Scientist: The target is a peptidase C-terminal archaeal/bacterial domain-containing protein from the FCB group.

Target sequence: MRSNKTIGHNIFPASVLTIIMLLSCCGGESAGDEIATVIEETGAIESGDTRDPDHSDLAYDAYEFEAEAFDKVRIEVTTEGFSPLLKLVEVSTGAVIAEWDPVYGTDDALTYTIAGAGSYETRIYAIDDDTGAYDLTITVTP

Starting nanobody, numbered sequentially along the chain: QVQLQESGGGLVQPGGSLRLSCAASGTTSRNYIMGWYRQAPGKERELVASIFNKNRTHYAESVEGRFTISRDNVKNTLYLQMNSLKPEDTAMYYCRDRGTNSWGQGTQVTVSS

Predicted complex (target, then binder):
Amino acid sequence: MRSNKTIGHNIFPASVLTIIMLLSCCGGESAGDEIATVIEETGAIESGDTRDPDHSDLAYDAYEFEAEAFDKVRIEVTTEGFSPLLKLVEVSTGAVIAEWDPVYGTDDALTYTIAGAGSYETRIYAIDDDTGAYDLTITVTP
Amino acid sequence: QVQLQESGGGLVQPGGSLRLSCAASGTTSRNYIMGWYRQAPGKERELVASIFNKNRTHYAESVEGRFTISRDNVKNTLYLQMNSLKPEDTAMYYCRDRGTNSWGQGTQVTVSS
Repeated sequence: MRSNKTIGHNIFPASVLTIIMLLSCCGGESAGDEIATVIEETGAIESGDTRDPDHSDLAYDAYEFEAEAFDKVRIEVTTEGFSPLLKLVEVSTGAVIAEWDPVYGTDDALTYTIAGAGSYETRIYAIDDDTGAYDLTITVTP
Repeated sequence: QVQLQESGGGLVQPGGSLRLSCAASGTTSRNYIMGWYRQAPGKERELVASIFNKNRTHYAESVEGRFTISRDNVKNTLYLQMNSLKPEDTAMYYCRDRGTNSWGQGTQVTVSS
């Protein structure tokens, strides 16, 4: 029997943190007050990845990031070999606070406005236990 | 970017059938998810049917058993076979590629006695 359970936050690759200064064009005196944090991850869903018993025991990769209250989070993904599902988890509570499911919904990306400062976790799942590569982008805008 | 062109809409009597087509050109979906959506006057756009990896499908409850989504990967064409049409199926129907989140222009389906 293959173990599909992986516990913890050290499953996968190091995050790449990119700070992009969003400049307000034309007449803006507050240029530089809006700094987005962009995290870009390239990875793959594999059969040995951590599994989520609360979602059909599907394999997923997880990426932690920090955010402050009222930060706006946008999470986008492209994949090869599988159809994706995204969840956003509040680490302190373990609660799933948002999700994006392109099979059922109309939204382009997962979006959420942060209620409380702390650690958050983006999870990417492969639907129907498929495997494959992905590019994930997390944008946090104050 | 992908370009999507719907066709096959029209006027049909209740109980009739239509087959919608969506021709895709350009970059194909990397997420392997395409869908048909519809918008009736005064309503929000809603999912009708999705097709995803390994040609698995999902249908809105209101159309399940009457509509069939399919695709031809050689022709890069998505289809919606609509049978047993009802007046409440009247809407603008849109094709969508979820890899690029691109929409087509829409094709009108009108079911009227």

All structures and outcomes here come from computation, not experiment.

What does I33F do in the binder's CDR1?

Colleague: Predicted affinity falls sharply. I33 rests against the target's S83, P102 and V103, and the mutant cannot be placed reliably. The aromatic ring may be too bulky for that space.

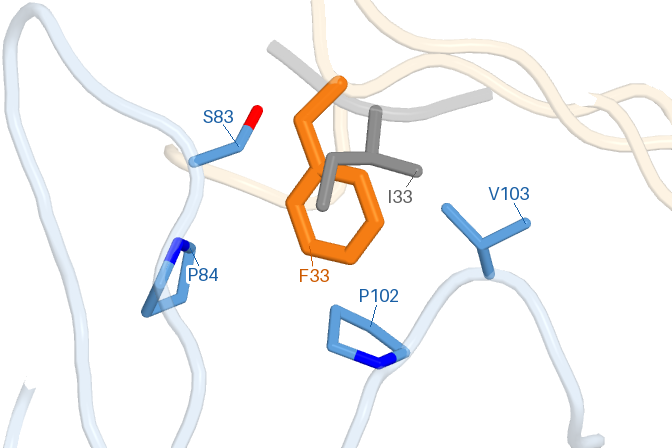
I33F near target S83, P102 and V103, with the old side chain gray, the new one orange and target residues blue. Here and below, any dashes link polar atoms that lie close in one sampled model; some don't hold up in repeat predictions, and the text doesn't count them.

Scientist: What about R56F, in CDR2?

Colleague: It brings a large predicted loss. R56 forms salt bridges with the target's D128 and D130. The mutant's binding mode is uncertain, but phenylalanine has no charge to offer that acidic patch.

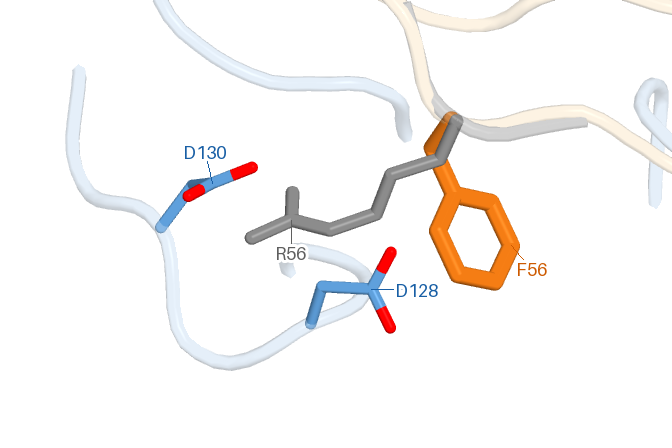
R56F laid onto the earlier design's pose, beside target D128 and D130.

Scientist: And N53S, in the same loop?

Colleague: It ranks lower. N53 hydrogen-bonds to the target's G81 backbone and D130, and through its own backbone to target S83. The new contacts are unresolved, though serine may be too short to bridge G81 and D130.

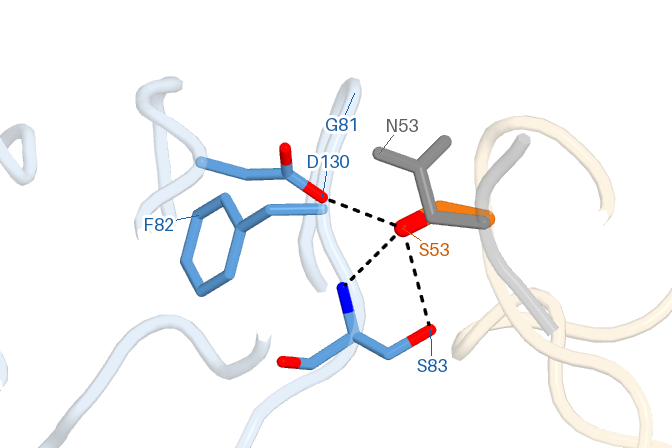
N53S with target G81, S83 and D130.

Scientist: How does N53V compare with the starting design?

Colleague: It is expected to reduce affinity greatly. No dependable arrangement emerges, but valine's branched, nonpolar side chain cannot supply the hydrogen bonds of the amide.

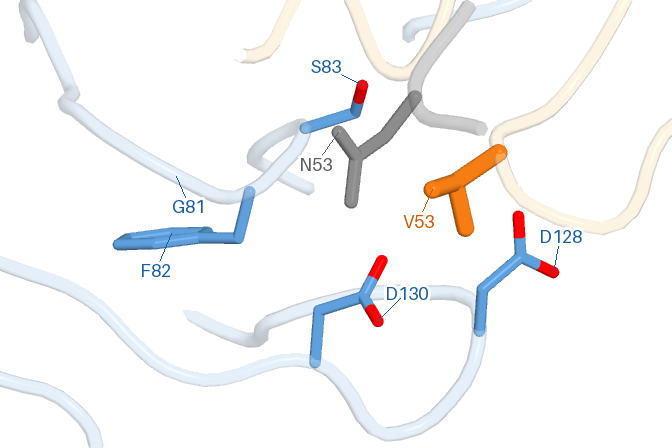
N53V among target G81, S83, D128 and D130.

Scientist: What happens next door with F52Y?

Colleague: Predicted affinity is essentially unchanged, so F52 stays. Phenylalanine lies against the target's V103 and I127, while tyrosine keeps only the V103 contact. The added hydroxyl seems tolerated without contributing anything.

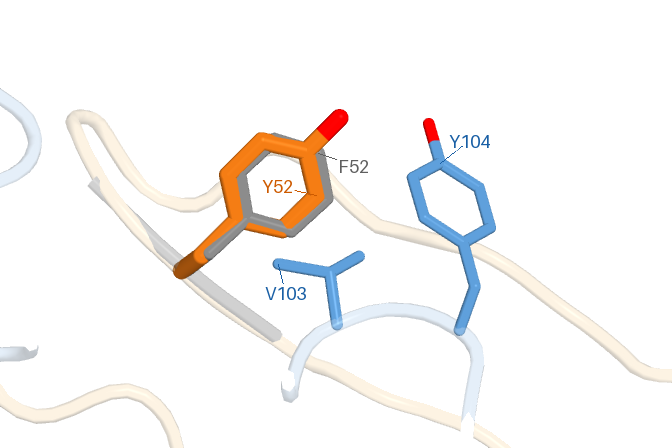
F52Y near target V103 and Y104, with the old binder laid onto the new pose.

Scientist: What does N53R give?

Colleague: A steep predicted loss, with no trustworthy model of the complex. Arginine could in principle pair with target D130, but it is probably too long to reproduce asparagine's close hydrogen bonds.

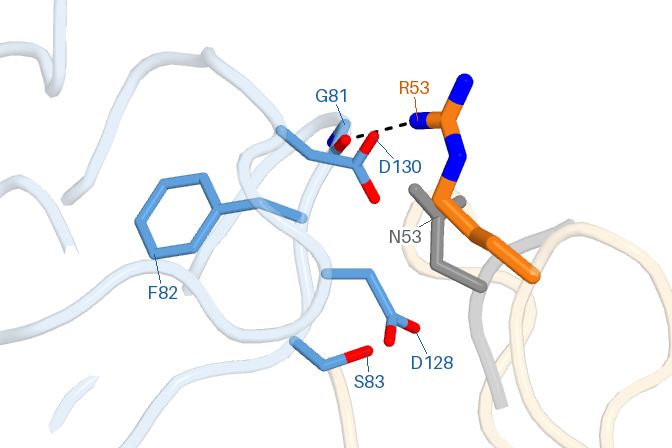
N53R beside target G81, S83, D128 and D130.

Scientist: How about H58I, also in CDR2?

Colleague: Predicted affinity rises, and this mutant becomes the working design. Histidine touched the target's V103 and Y104, whereas isoleucine touches only Y104. Elsewhere, the binder's framework Y37 gains hydrogen bonds to the backbone of target P102 and V103. Binder I33 trades those two residues for target F82, and binder Y32 leaves target G81. The benefit may come from this resettling as much as from a nonpolar side chain against the Y104 ring.

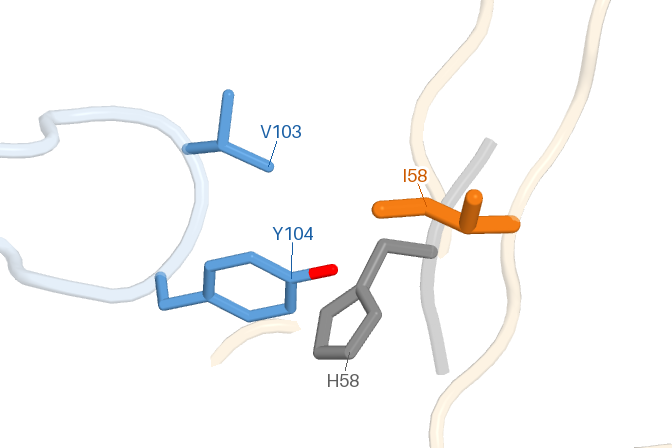
H58I with target V103 and Y104.

Scientist: With I58 in place, what does F52N do?

Colleague: It ranks far below the working design. Asparagine hydrogen-bonds to target D128 but gives up the hydrophobic contacts with V103 and I127, and several hydrogen bonds shift elsewhere. Since tyrosine was tolerated, the position appears to need a large ring against V103.

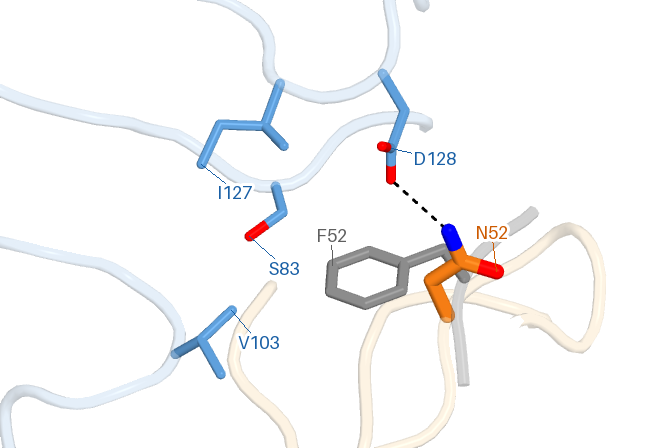
F52N among target V103, I127 and D128.

Scientist: And R96Y, in CDR3?

Colleague: Predicted affinity drops steeply. In the working design, R96 lies against target P102 and hydrogen-bonds to the backbone of P102, G105 and D107. Where the mutant sits is unclear, but a single hydroxyl is unlikely to replace arginine's several donors.

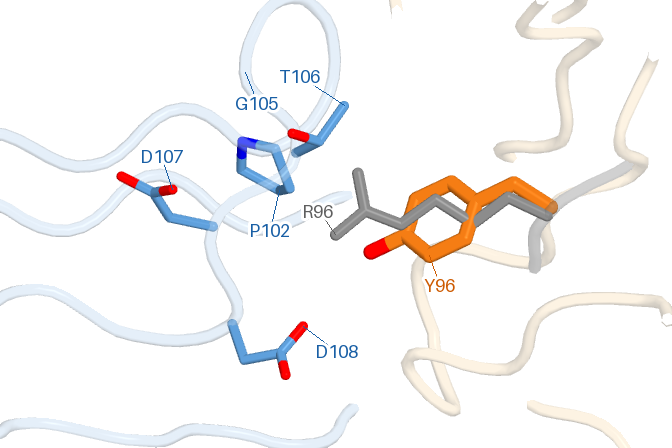
R96Y laid onto the earlier design's pose, near target P102, G105 and D107.

Scientist: What about R98Y, in that loop too?

Colleague: That is expected to enhance affinity, so the working design becomes H58I/R98Y. Tyrosine keeps arginine's contacts with target P102 and V103 but loses its hydrogen bond to S83. A ring plausibly suits this nonpolar patch better than a charged group. Binder N101 also gains contact with target D108 and loses a bond to the V77 backbone, while binder I33 and Y37 part from target S83 and T106, respectively.

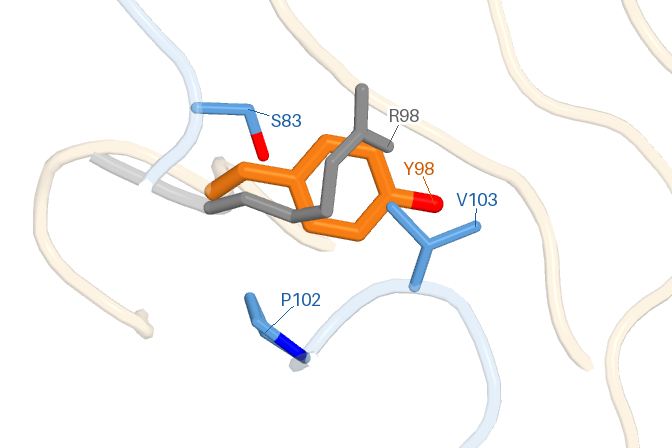
R98Y beside target S83, P102 and V103.

Scientist: How does R96E fare on that background?

Colleague: The predicted loss is large, and the complex is poorly defined. Glutamate cannot donate arginine's hydrogen bonds to the target backbone, and it may be repelled by the target's D107.

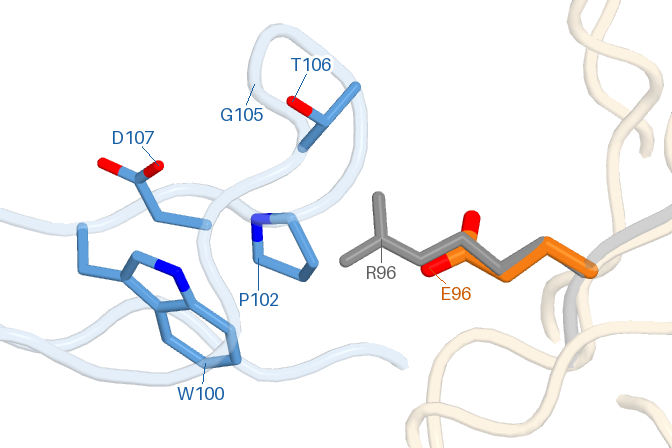
R96E laid onto the earlier design's pose, with target P102, G105 and D107.

Scientist: And R96Y, now alongside Y98?

Colleague: Again it ranks far lower, without a reliable placement. Arginine's bonds to the backbone of target P102, G105 and D107 seem to matter with either residue at binder position 98.

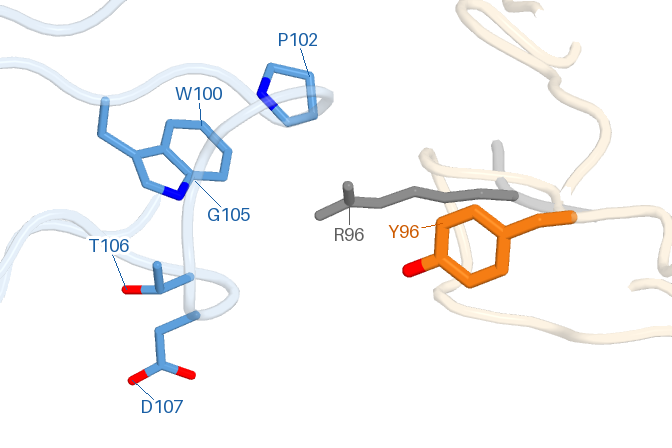
R96Y near target W100, P102, G105 and D107.

Scientist: Back in CDR2, what does R56Q do?

Colleague: It is expected to reduce affinity substantially. R56 now has a salt bridge with target D128, which neutral glutamine cannot form. The mutant's geometry is uncertain, but together with R56F this suggests that the positive charge matters and polarity alone is insufficient.

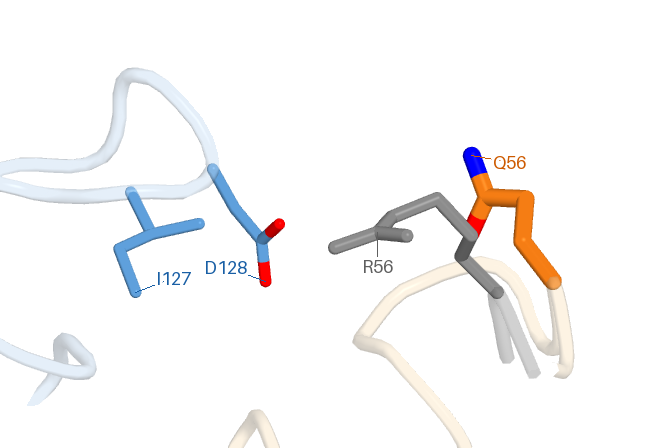
R56Q beside target I127 and D128.

Scientist: What comes of N53Y?

Colleague: A large predicted loss. In the working design, N53 nestles against target D130 and hydrogen-bonds to it and to the G81 backbone. Tyrosine's contacts cannot be assigned, though its ring is probably too big for that role.

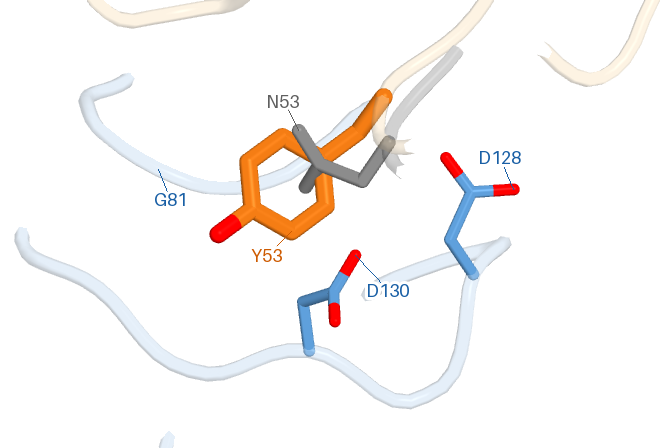
N53Y with target G81, D128 and D130.

Scientist: And G99W, in CDR3?

Colleague: Predicted affinity falls a long way. G99 makes a backbone-to-backbone hydrogen bond with T79, on a target strand. The mutant has no settled position; a bulky indole may block that close approach or change the loop's shape.

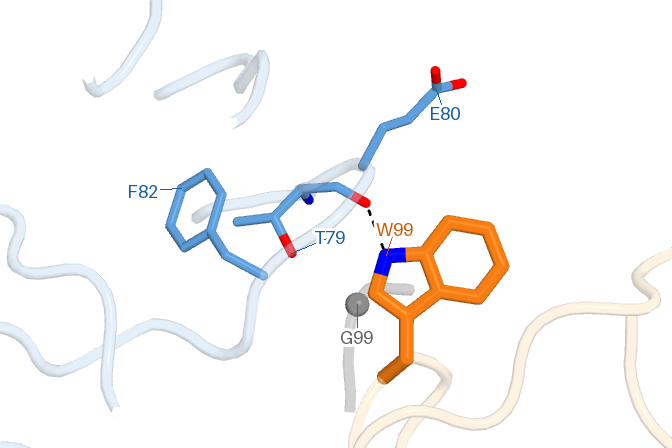
G99W near target T79, E80 and F82.

Scientist: How does N53R behave in the current working design?

Colleague: It ranks far lower here as well. Arginine keeps the bond to the target's G81 backbone and touches G81 and D130, but the hydrogen bond to D130 disappears and no salt bridge replaces it. Fit apparently counts for more than charge at this position.

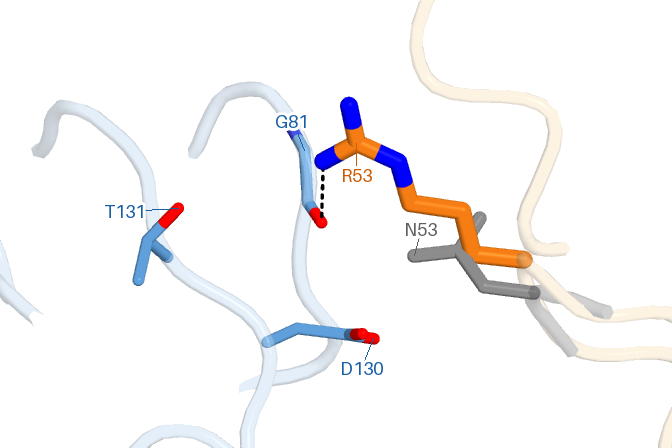
N53R beside target G81, D130 and T131.

Scientist: What about I33E, in CDR1?

Colleague: Predicted affinity falls. Glutamate exchanges isoleucine's contact with target F82 for hydrogen bonds to the side chain and backbone of S83, but brings negative charge close to D128 and D130. Binder Y98 gains contact with target S83, while binder N53 sits less snugly against D130. Repulsion and the lost packing probably outweigh the new bonds.

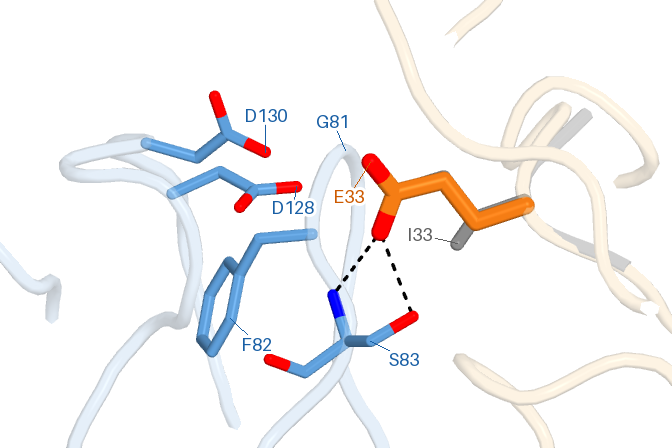
I33E among target F82, S83, D128 and D130.

Scientist: Which design comes out best overall?

Colleague: H58I/R98Y, which ranks far higher than the start and has a confidently predicted interface.

Its sequence is: QVQLQESGGGLVQPGGSLRLSCAASGTTSRNYIMGWYRQAPGKERELVASIFNKNRTIYAESVEGRFTISRDNVKNTLYLQMNSLKPEDTAMYYCRDYGTNSWGQGTQVTVSS

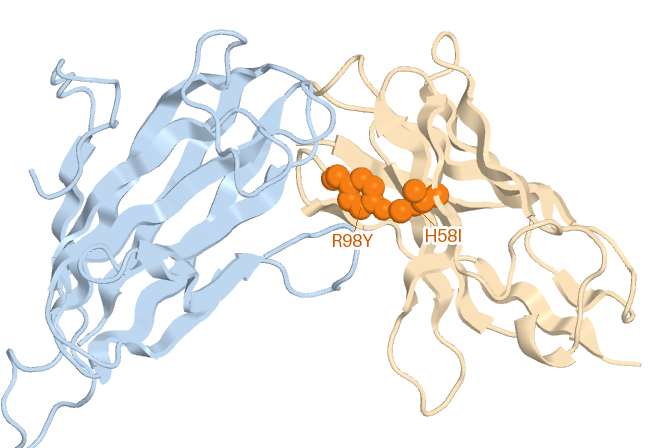
The whole final complex, with the target pale blue, the binder pale orange and the H58I/R98Y side chains as orange spheres.

Scientist: So what does this target want from a binder?

Colleague: The predictions favor nonpolar and aromatic side chains over the target's P102, V103 and Y104: an aromatic ring at binder position 52, isoleucine at 58 and tyrosine at 98. They also favor hydrogen-bond donors facing that loop's backbone, notably binder R96. Binder Y37 bonds there too, although no mutant tests it.

At the target's acidic D128 and D130, the predictions prefer arginine at binder position 56 for the salt bridge, and a compact asparagine at 53 to link D130 with the G81 backbone. They also favor keeping binder I33 against target F82 and binder G99 beside target T79.

The changes predicted to weaken binding, and so best avoided, are extra bulk at binder positions 33, 53 or 99, acidic side chains at 33 or 96, loss of the ring at 52, and replacements that give up the polar contacts of N53, R56 or R96.